A binder for this site on a DUF2769 domain-containing protein faces a mixed chemical problem. Helices and loops display oily and aromatic side chains next to charged ones, so covering the first kind risks cutting the second off from water.

Target sequence: MDVFEETIQSLSGKSSVDKAAAIAEMHEKCPCPGCPTYNRCASEAKEKLFCINGRSFMCISDQKTCACPTCGLGQSVGLKNTSFCTRGSEMGQRYEHTIWGTSLLK

Starting nanobody sequence: QVQLQESGGGLVQPGGSLRLSCAASGFTSSFTADSWVRQAPGEGREWVSSILWEGGNTYYADSVKGRFTIARDNVKNTLYLLMDSLKSDDTAVYYCARFRFLEKEISWGQGTQVTVSS

Backbone model:
């Protein structure tokens, strides 16, 4: 079990209130607004923390220079993927790999 | 373990609509990803759509984007695929699948036949 999986296991064991508080703390610390790919639409919608919450709903469709590899919050929770705002959350990208690597393409 | 059963398939004319259901039973932990996958005769399996864990993000293959809608009712523990503007290329057996992230396990249903006949 890697660092990200441990993070998810910890969240899974929390009450709804405690889980929301933990996610809100990460959301507050999230540096996505400083990323070249981030835009005013996302800012007005208060969209960030895409690594946990998933891809942008309607605001970010085109990736520019991706800052995720240098994100301190992302490193601390053990992210292995990038480009979350356009491609989906860390869990979503791991799921896609598992589906295509184990059952869907054989 | 999780057991999955699809229903709602059938014969429909091009341009028609269908709603597939996938009833899940058994113990389920948090952080599941649910998918529809289809397989036409003589072909490999093709991923169609997924709805992911917290937040319920939805994803679609380009071939169905704009025509199909995935939905999940967590109270009924049921996954849906709403198919509109059906084409003959959509003819296939449709399977649902549930991935449990922490257990690293995927469960499959038995499939339901969808036939779009011109």

Every complex here is a model, and every binding outcome is a prediction drawn from it, not a measurement. Residues are numbered sequentially along each chain, not by an antibody scheme; CDR1 to CDR3 are the binder's variable loops. Each trial is built on and compared with the best design so far, and swaps carry forward only where stated.

## Trial 1: Position 30

Q: What does S30W, a much larger side chain in CDR1, do?

A: Predicted binding is reduced. Binder Ser30 only grazes target Ser12, and with tryptophan the binder cannot be placed reliably. The ring may lack room.

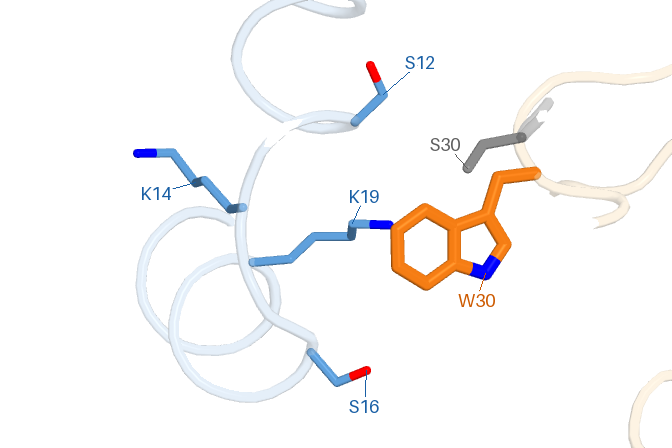
S30W near target Ser12, Lys14, Ser16 and Lys19, with the old side chain gray, the new one orange and target residues blue. Each close-up shows one of several predicted models, with close polar atoms joined by dashes; a bond that most other predictions lack is treated as absent in the text.

## Trial 2: Positions 30 and 102

Q: How does S30T+L102T, placing threonines in CDR1 and CDR3, fare?

A: The design is less likely to bind, by the model. Binder Ser30 hardly engages the target, while Leu102 rests against target Ile8 and Gln9. The variant's placement is uncertain, and neither swap can be blamed alone.

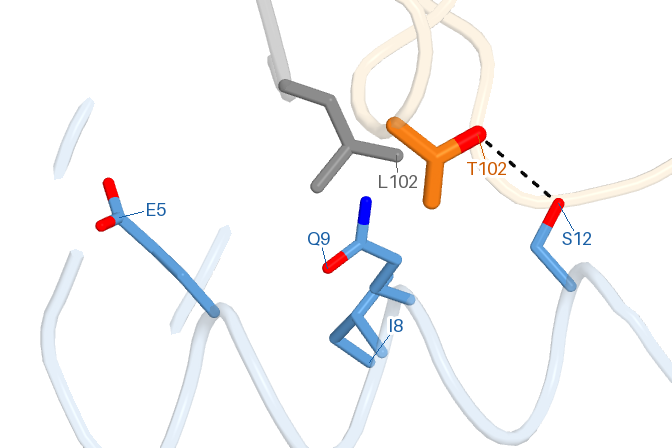
L102T beside target Glu5, Ile8, Gln9 and Ser12.

## Trial 3: Positions 50 and 106

Q: What follows from S50Y+I106E, in CDR2 and CDR3?

A: Predicted binding is improved, and both swaps are kept. Binder Ser50 scarcely reaches target Tyr95, whereas Tyr50 lies against Tyr95 and Glu96 and hydrogen-bonds to the latter. Binder Glu106 meets target Ile99 as isoleucine did, and binder Trp53 leaves target Met91. The tyrosine plausibly fills a gap, though this trial cannot separate the swaps.

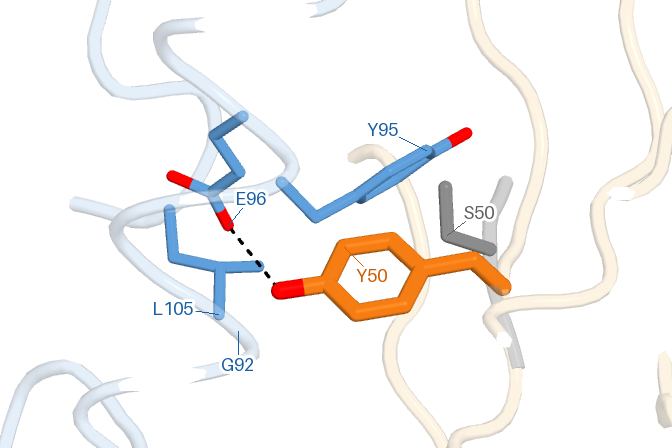
S50Y with target Gly92, Tyr95, Glu96 and Leu105.

## Trial 4: Position 33

Q: Does A33V, adding two methyl groups in CDR1, matter?

A: It is predicted to boost binding and carries forward. Both side chains touch target Tyr95, but valine probably fits the ring more snugly. The gain comes even though binder Ser35 loses its hydrogen bond to that tyrosine.

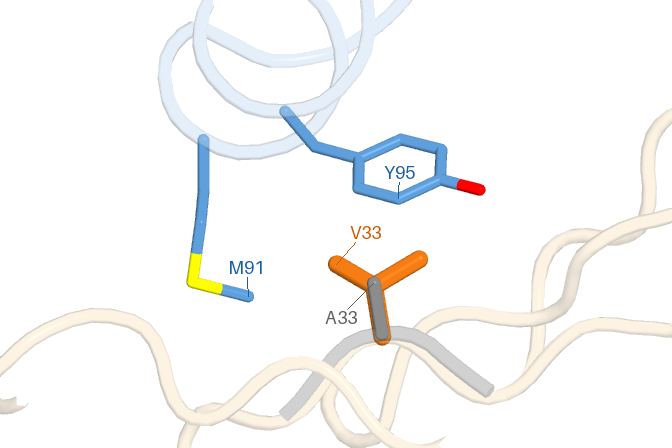
A33V beside target Met91 and Tyr95.

## Trial 5: Position 54

Q: What happens when E54D shortens an acidic side chain in CDR2?

A: Predicted binding is essentially unchanged, so glutamate stays. Binder Glu54 has no consistent partner at this stage, and aspartate merely brushes target Asn53, leaving little to gain or lose.

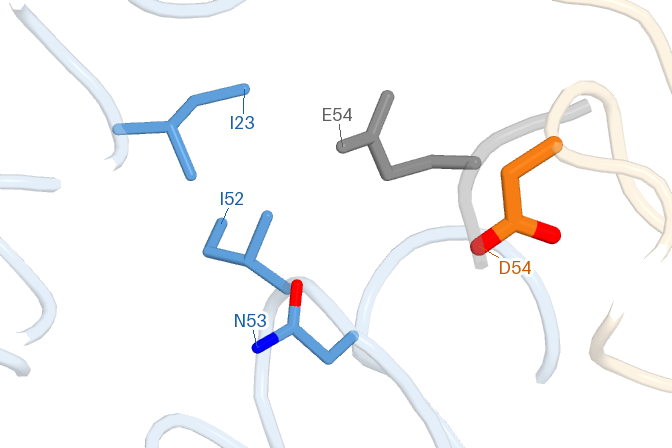
E54D near target Ile23, Ile52 and Asn53.

## Trial 6: Positions 59 and 99

Q: Y59W+F99G enlarges a CDR2 ring and removes a CDR3 ring. What results?

A: Predicted binding is sharply reduced, and no reliable complex emerges. Beforehand, binder Tyr59 contacts target Arg55 and Leu105, hydrogen-bonding to the arginine's backbone, while binder Phe99 covers target Tyr95, Thr98 and Ile99. Glycine could leave that patch bare, tryptophan could crowd the target loop, or both.

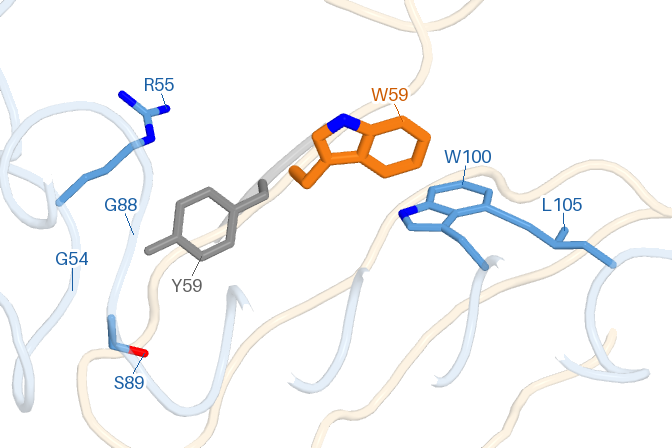
Y59W among target residues including Arg55, Trp100 and Leu105.

## Trial 7: Position 50

Q: How does Y50W, a bigger aromatic in CDR2, compare?

A: The model rates it less likely to bind. Tryptophan still lies against target Tyr95 and Glu96, but the hydrogen bond to Glu96 disappears. This suggests that tyrosine's hydroxyl offers something extra ring area cannot replace.

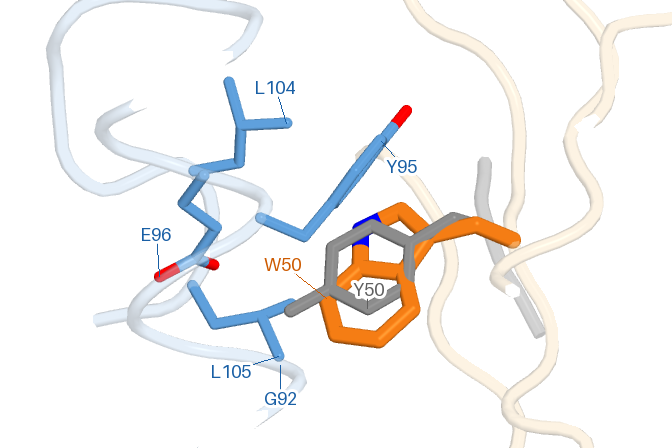
Y50W with target Gly92, Tyr95, Glu96, Leu104 and Leu105.

## Trial 8: Positions 52 and 99

Q: What comes of L52F+F99W, adding bulk to CDR2 and CDR3?

A: Predicted binding stays about level, and neither swap is kept. Binder residue 52 sits against target Gly92 either way. Binder Trp99 still covers target Tyr95 and Ile99 while trading Thr98 for Arg94, apparently an even exchange.

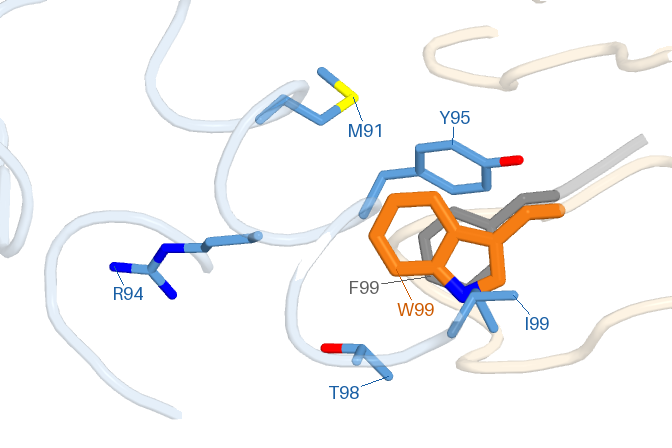
F99W with target Met91, Arg94, Tyr95, Thr98 and Ile99.

## Trial 9: Position 59

Q: Y59N replaces a CDR2 ring with a small amide. What is the effect?

A: The variant is more likely to bind, by the model, and becomes the best design so far. Binder Tyr59 hydrogen-bonds to the backbone of target Arg55; Asn59 bonds to its side chain and still touches target Leu105. An amide oxygen suits arginine's hydrogen-bond donors, which may explain the gain. Binder Leu102 also picks up target Glu5.

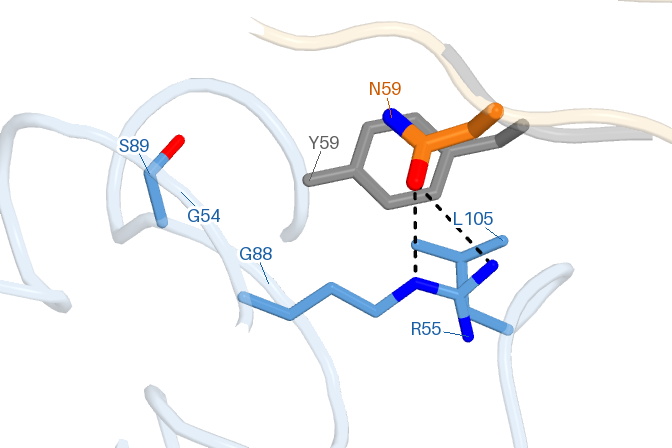
Y59N near target Gly54, Arg55 and Leu105.

## Trial 10: Position 31

Q: What does F31L, from aromatic to aliphatic in CDR1, change?

A: Predicted binding is about the same, and phenylalanine remains. Leucine keeps target Ile8 and Ser12 but gives up Leu11 and Met91. Elsewhere, hydrogen bonds to target Arg55 vanish while binder Trp47 and Leu52 gain packing, perhaps in compensation.

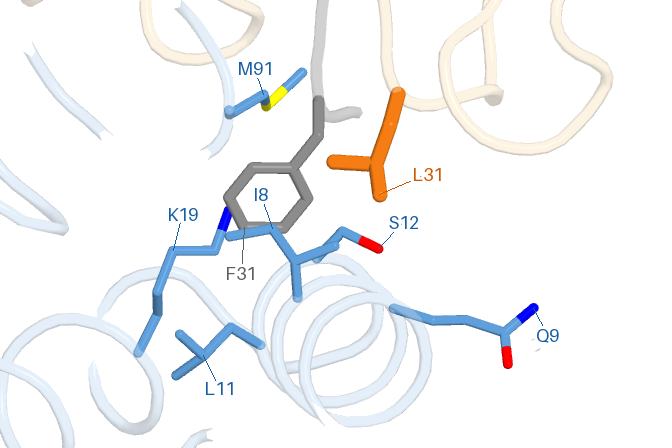
F31L with target Ile8, Leu11, Ser12 and Met91.

## Trial 11: Position 101

Q: How does F101Y, adding a hydroxyl in CDR3, turn out?

A: It is predicted to diminish binding. Binder Phe101 nestles among target Phe4, Glu5, Ile8, Met91 and Arg94. Tyrosine gains hydrogen bonds to Glu5 and Arg94 but loses Phe4 and Ile8. Bonds to groups that water already satisfies probably do not repay the lost hydrophobic contact.

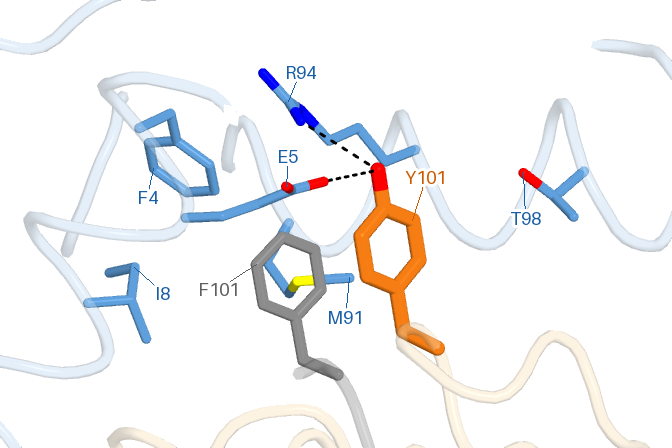
F101Y among target Phe4, Glu5, Ile8, Met91 and Arg94.

## Trial 12: Position 50

Q: What happens when Y50S restores the original CDR2 serine?

A: Predicted binding is reduced. Serine barely reaches target Tyr95 and loses Glu96 and Leu104, although binder Ser35 regains its bond to Tyr95. Because binder Glu106 stays in place, this isolates a contribution from Tyr50.

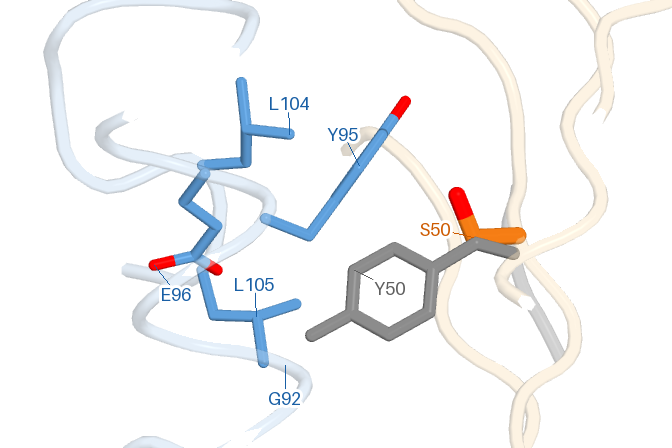
Y50S beside target Tyr95, Glu96 and Leu104.

## Trial 13: Position 57

Q: Does N57S, a smaller polar residue in CDR2, make a difference?

A: Predicted binding is effectively unchanged, so asparagine stays. Binder Asn57 touches target Gly54 and hydrogen-bonds to the Arg55 backbone, while serine only skims that loop. These contacts seem dispensable.

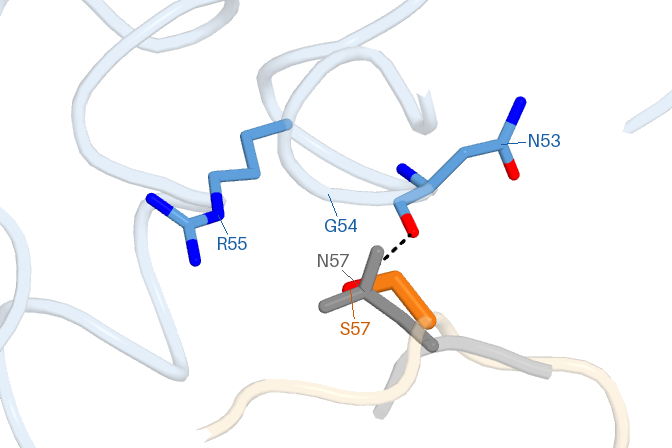
N57S next to target Asn53, Gly54 and Arg55.

## Trial 14: Positions 59 and 104

Q: How does N59A+K104Y, in CDR2 and CDR3, perform?

A: The pair is predicted to diminish binding. Binder Ala59 keeps target Leu105 but cannot hydrogen-bond to Arg55. Binder Tyr104 replaces a salt bridge to target Glu5 with a hydrogen bond and packing against Glu5 and Thr98. Either lost polar pairing could be responsible.

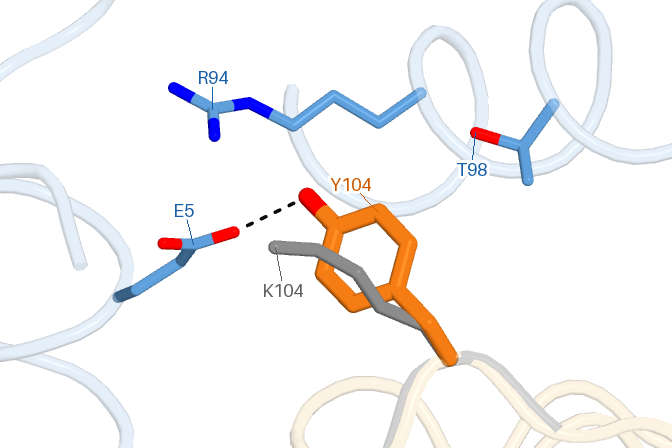
K104Y with target Glu5, Arg94 and Thr98.

## Trial 15: Position 102

Q: What does L102P, putting proline into CDR3, bring?

A: Predicted binding is improved, and the swap is kept. Binder Leu102 touches target Glu5, Ile8 and Gln9; proline touches only Glu5. Elsewhere, binder Ser35 bonds to target Tyr95 again and binder Glu54 reaches target Ile23. The local contacts do not explain the gain, but proline's restricted backbone may steady the loop.

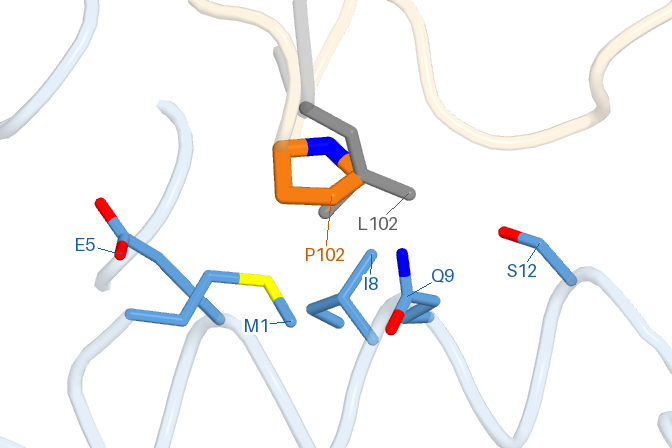
L102P near target Glu5, Ile8 and Gln9.

## Trial 16: Positions 50 and 52

Q: What is the result of Y50Q+L52I, both in CDR2?

A: By the model, this design is far less likely to bind. Binder Tyr50 spans target Gly92, Tyr95, Glu96 and Leu105; glutamine only grazes Tyr95 and Leu105 and lacks the Glu96 hydrogen bond. Binder residue 52 makes faint contact either way, so the missing ring is the likelier, though unproven, cause.

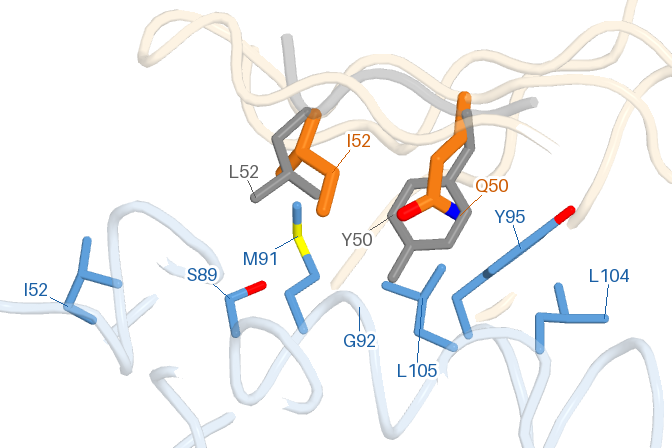
Y50Q+L52I with target Met91, Gly92, Tyr95 and Leu105.

## Trial 17: Position 102

Q: How does P102I, a branched hydrophobic residue in CDR3, fare?

A: Predicted binding is greatly reduced. Isoleucine adds target Ile8 and Gln9 to proline's Glu5 contact, but binder Ser35 and Asn57 lose their hydrogen bonds to target Tyr95 and Arg55. Leucine and isoleucine both touch more than proline yet fare worse, suggesting that loop shape outweighs side-chain reach here.

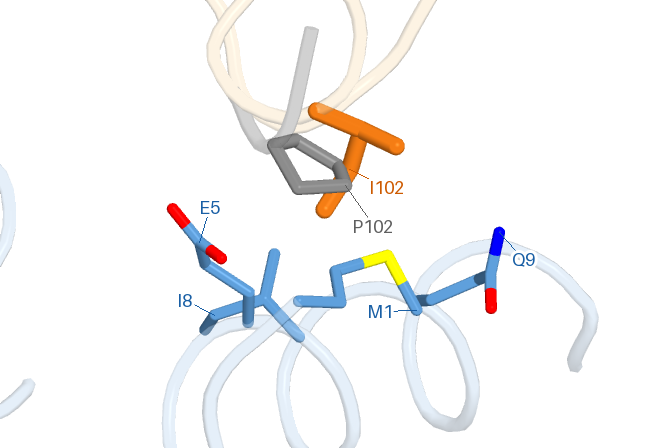
P102I beside target Met1, Glu5, Ile8 and Gln9.

## What this target wants

The best design overall carries A33V+S50Y+Y59N+L102P+I106E. Its interface is modelled with confidence, and predicted binding is greatly improved over the start.

Final sequence: QVQLQESGGGLVQPGGSLRLSCAASGFTSSFTVDSWVRQAPGEGREWVSYILWEGGNTNYADSVKGRFTIARDNVKNTLYLLMDSLKSDDTAVYYCARFRFPEKEESWGQGTQVTVSS

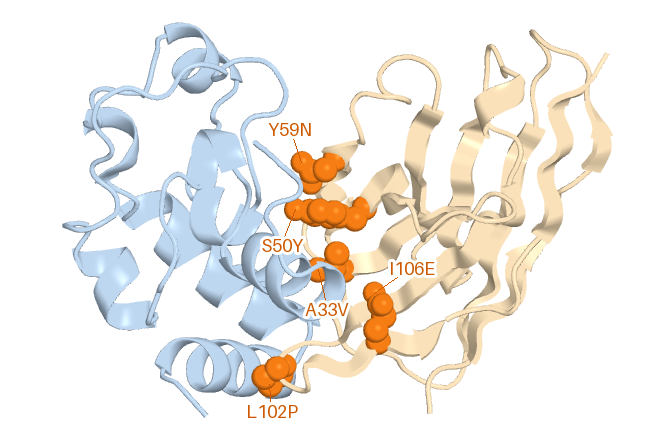
The final complex, with the target pale blue, the binder pale orange and side chains that differ from the start as orange spheres.

The predictions favor a binder that surrounds target Tyr95, using valine at 33, an aromatic at 99 and, most clearly, tyrosine at 50, whose hydroxyl can also reach target Glu96. They favor phenylalanine at binder 101 against target Phe4 and Ile8, followed by proline at 102. Among the polar contacts, binder Asn59 pairs with target Arg55 and binder Lys104 with target Glu5, though the lysine is never tested alone. Binder framework residues Val37, Arg45 and Trp47 cover target Trp100 but go untested, and Glu106 has no demonstrated benefit of its own.

Binder positions 31, 54 and 57 tolerate the conservative swaps tried. The predictions argue against tryptophan at 30, replacing Tyr50, adding a hydroxyl at 101, trading Pro102 for leucine or isoleucine, and combining tryptophan at 59 with glycine at 99.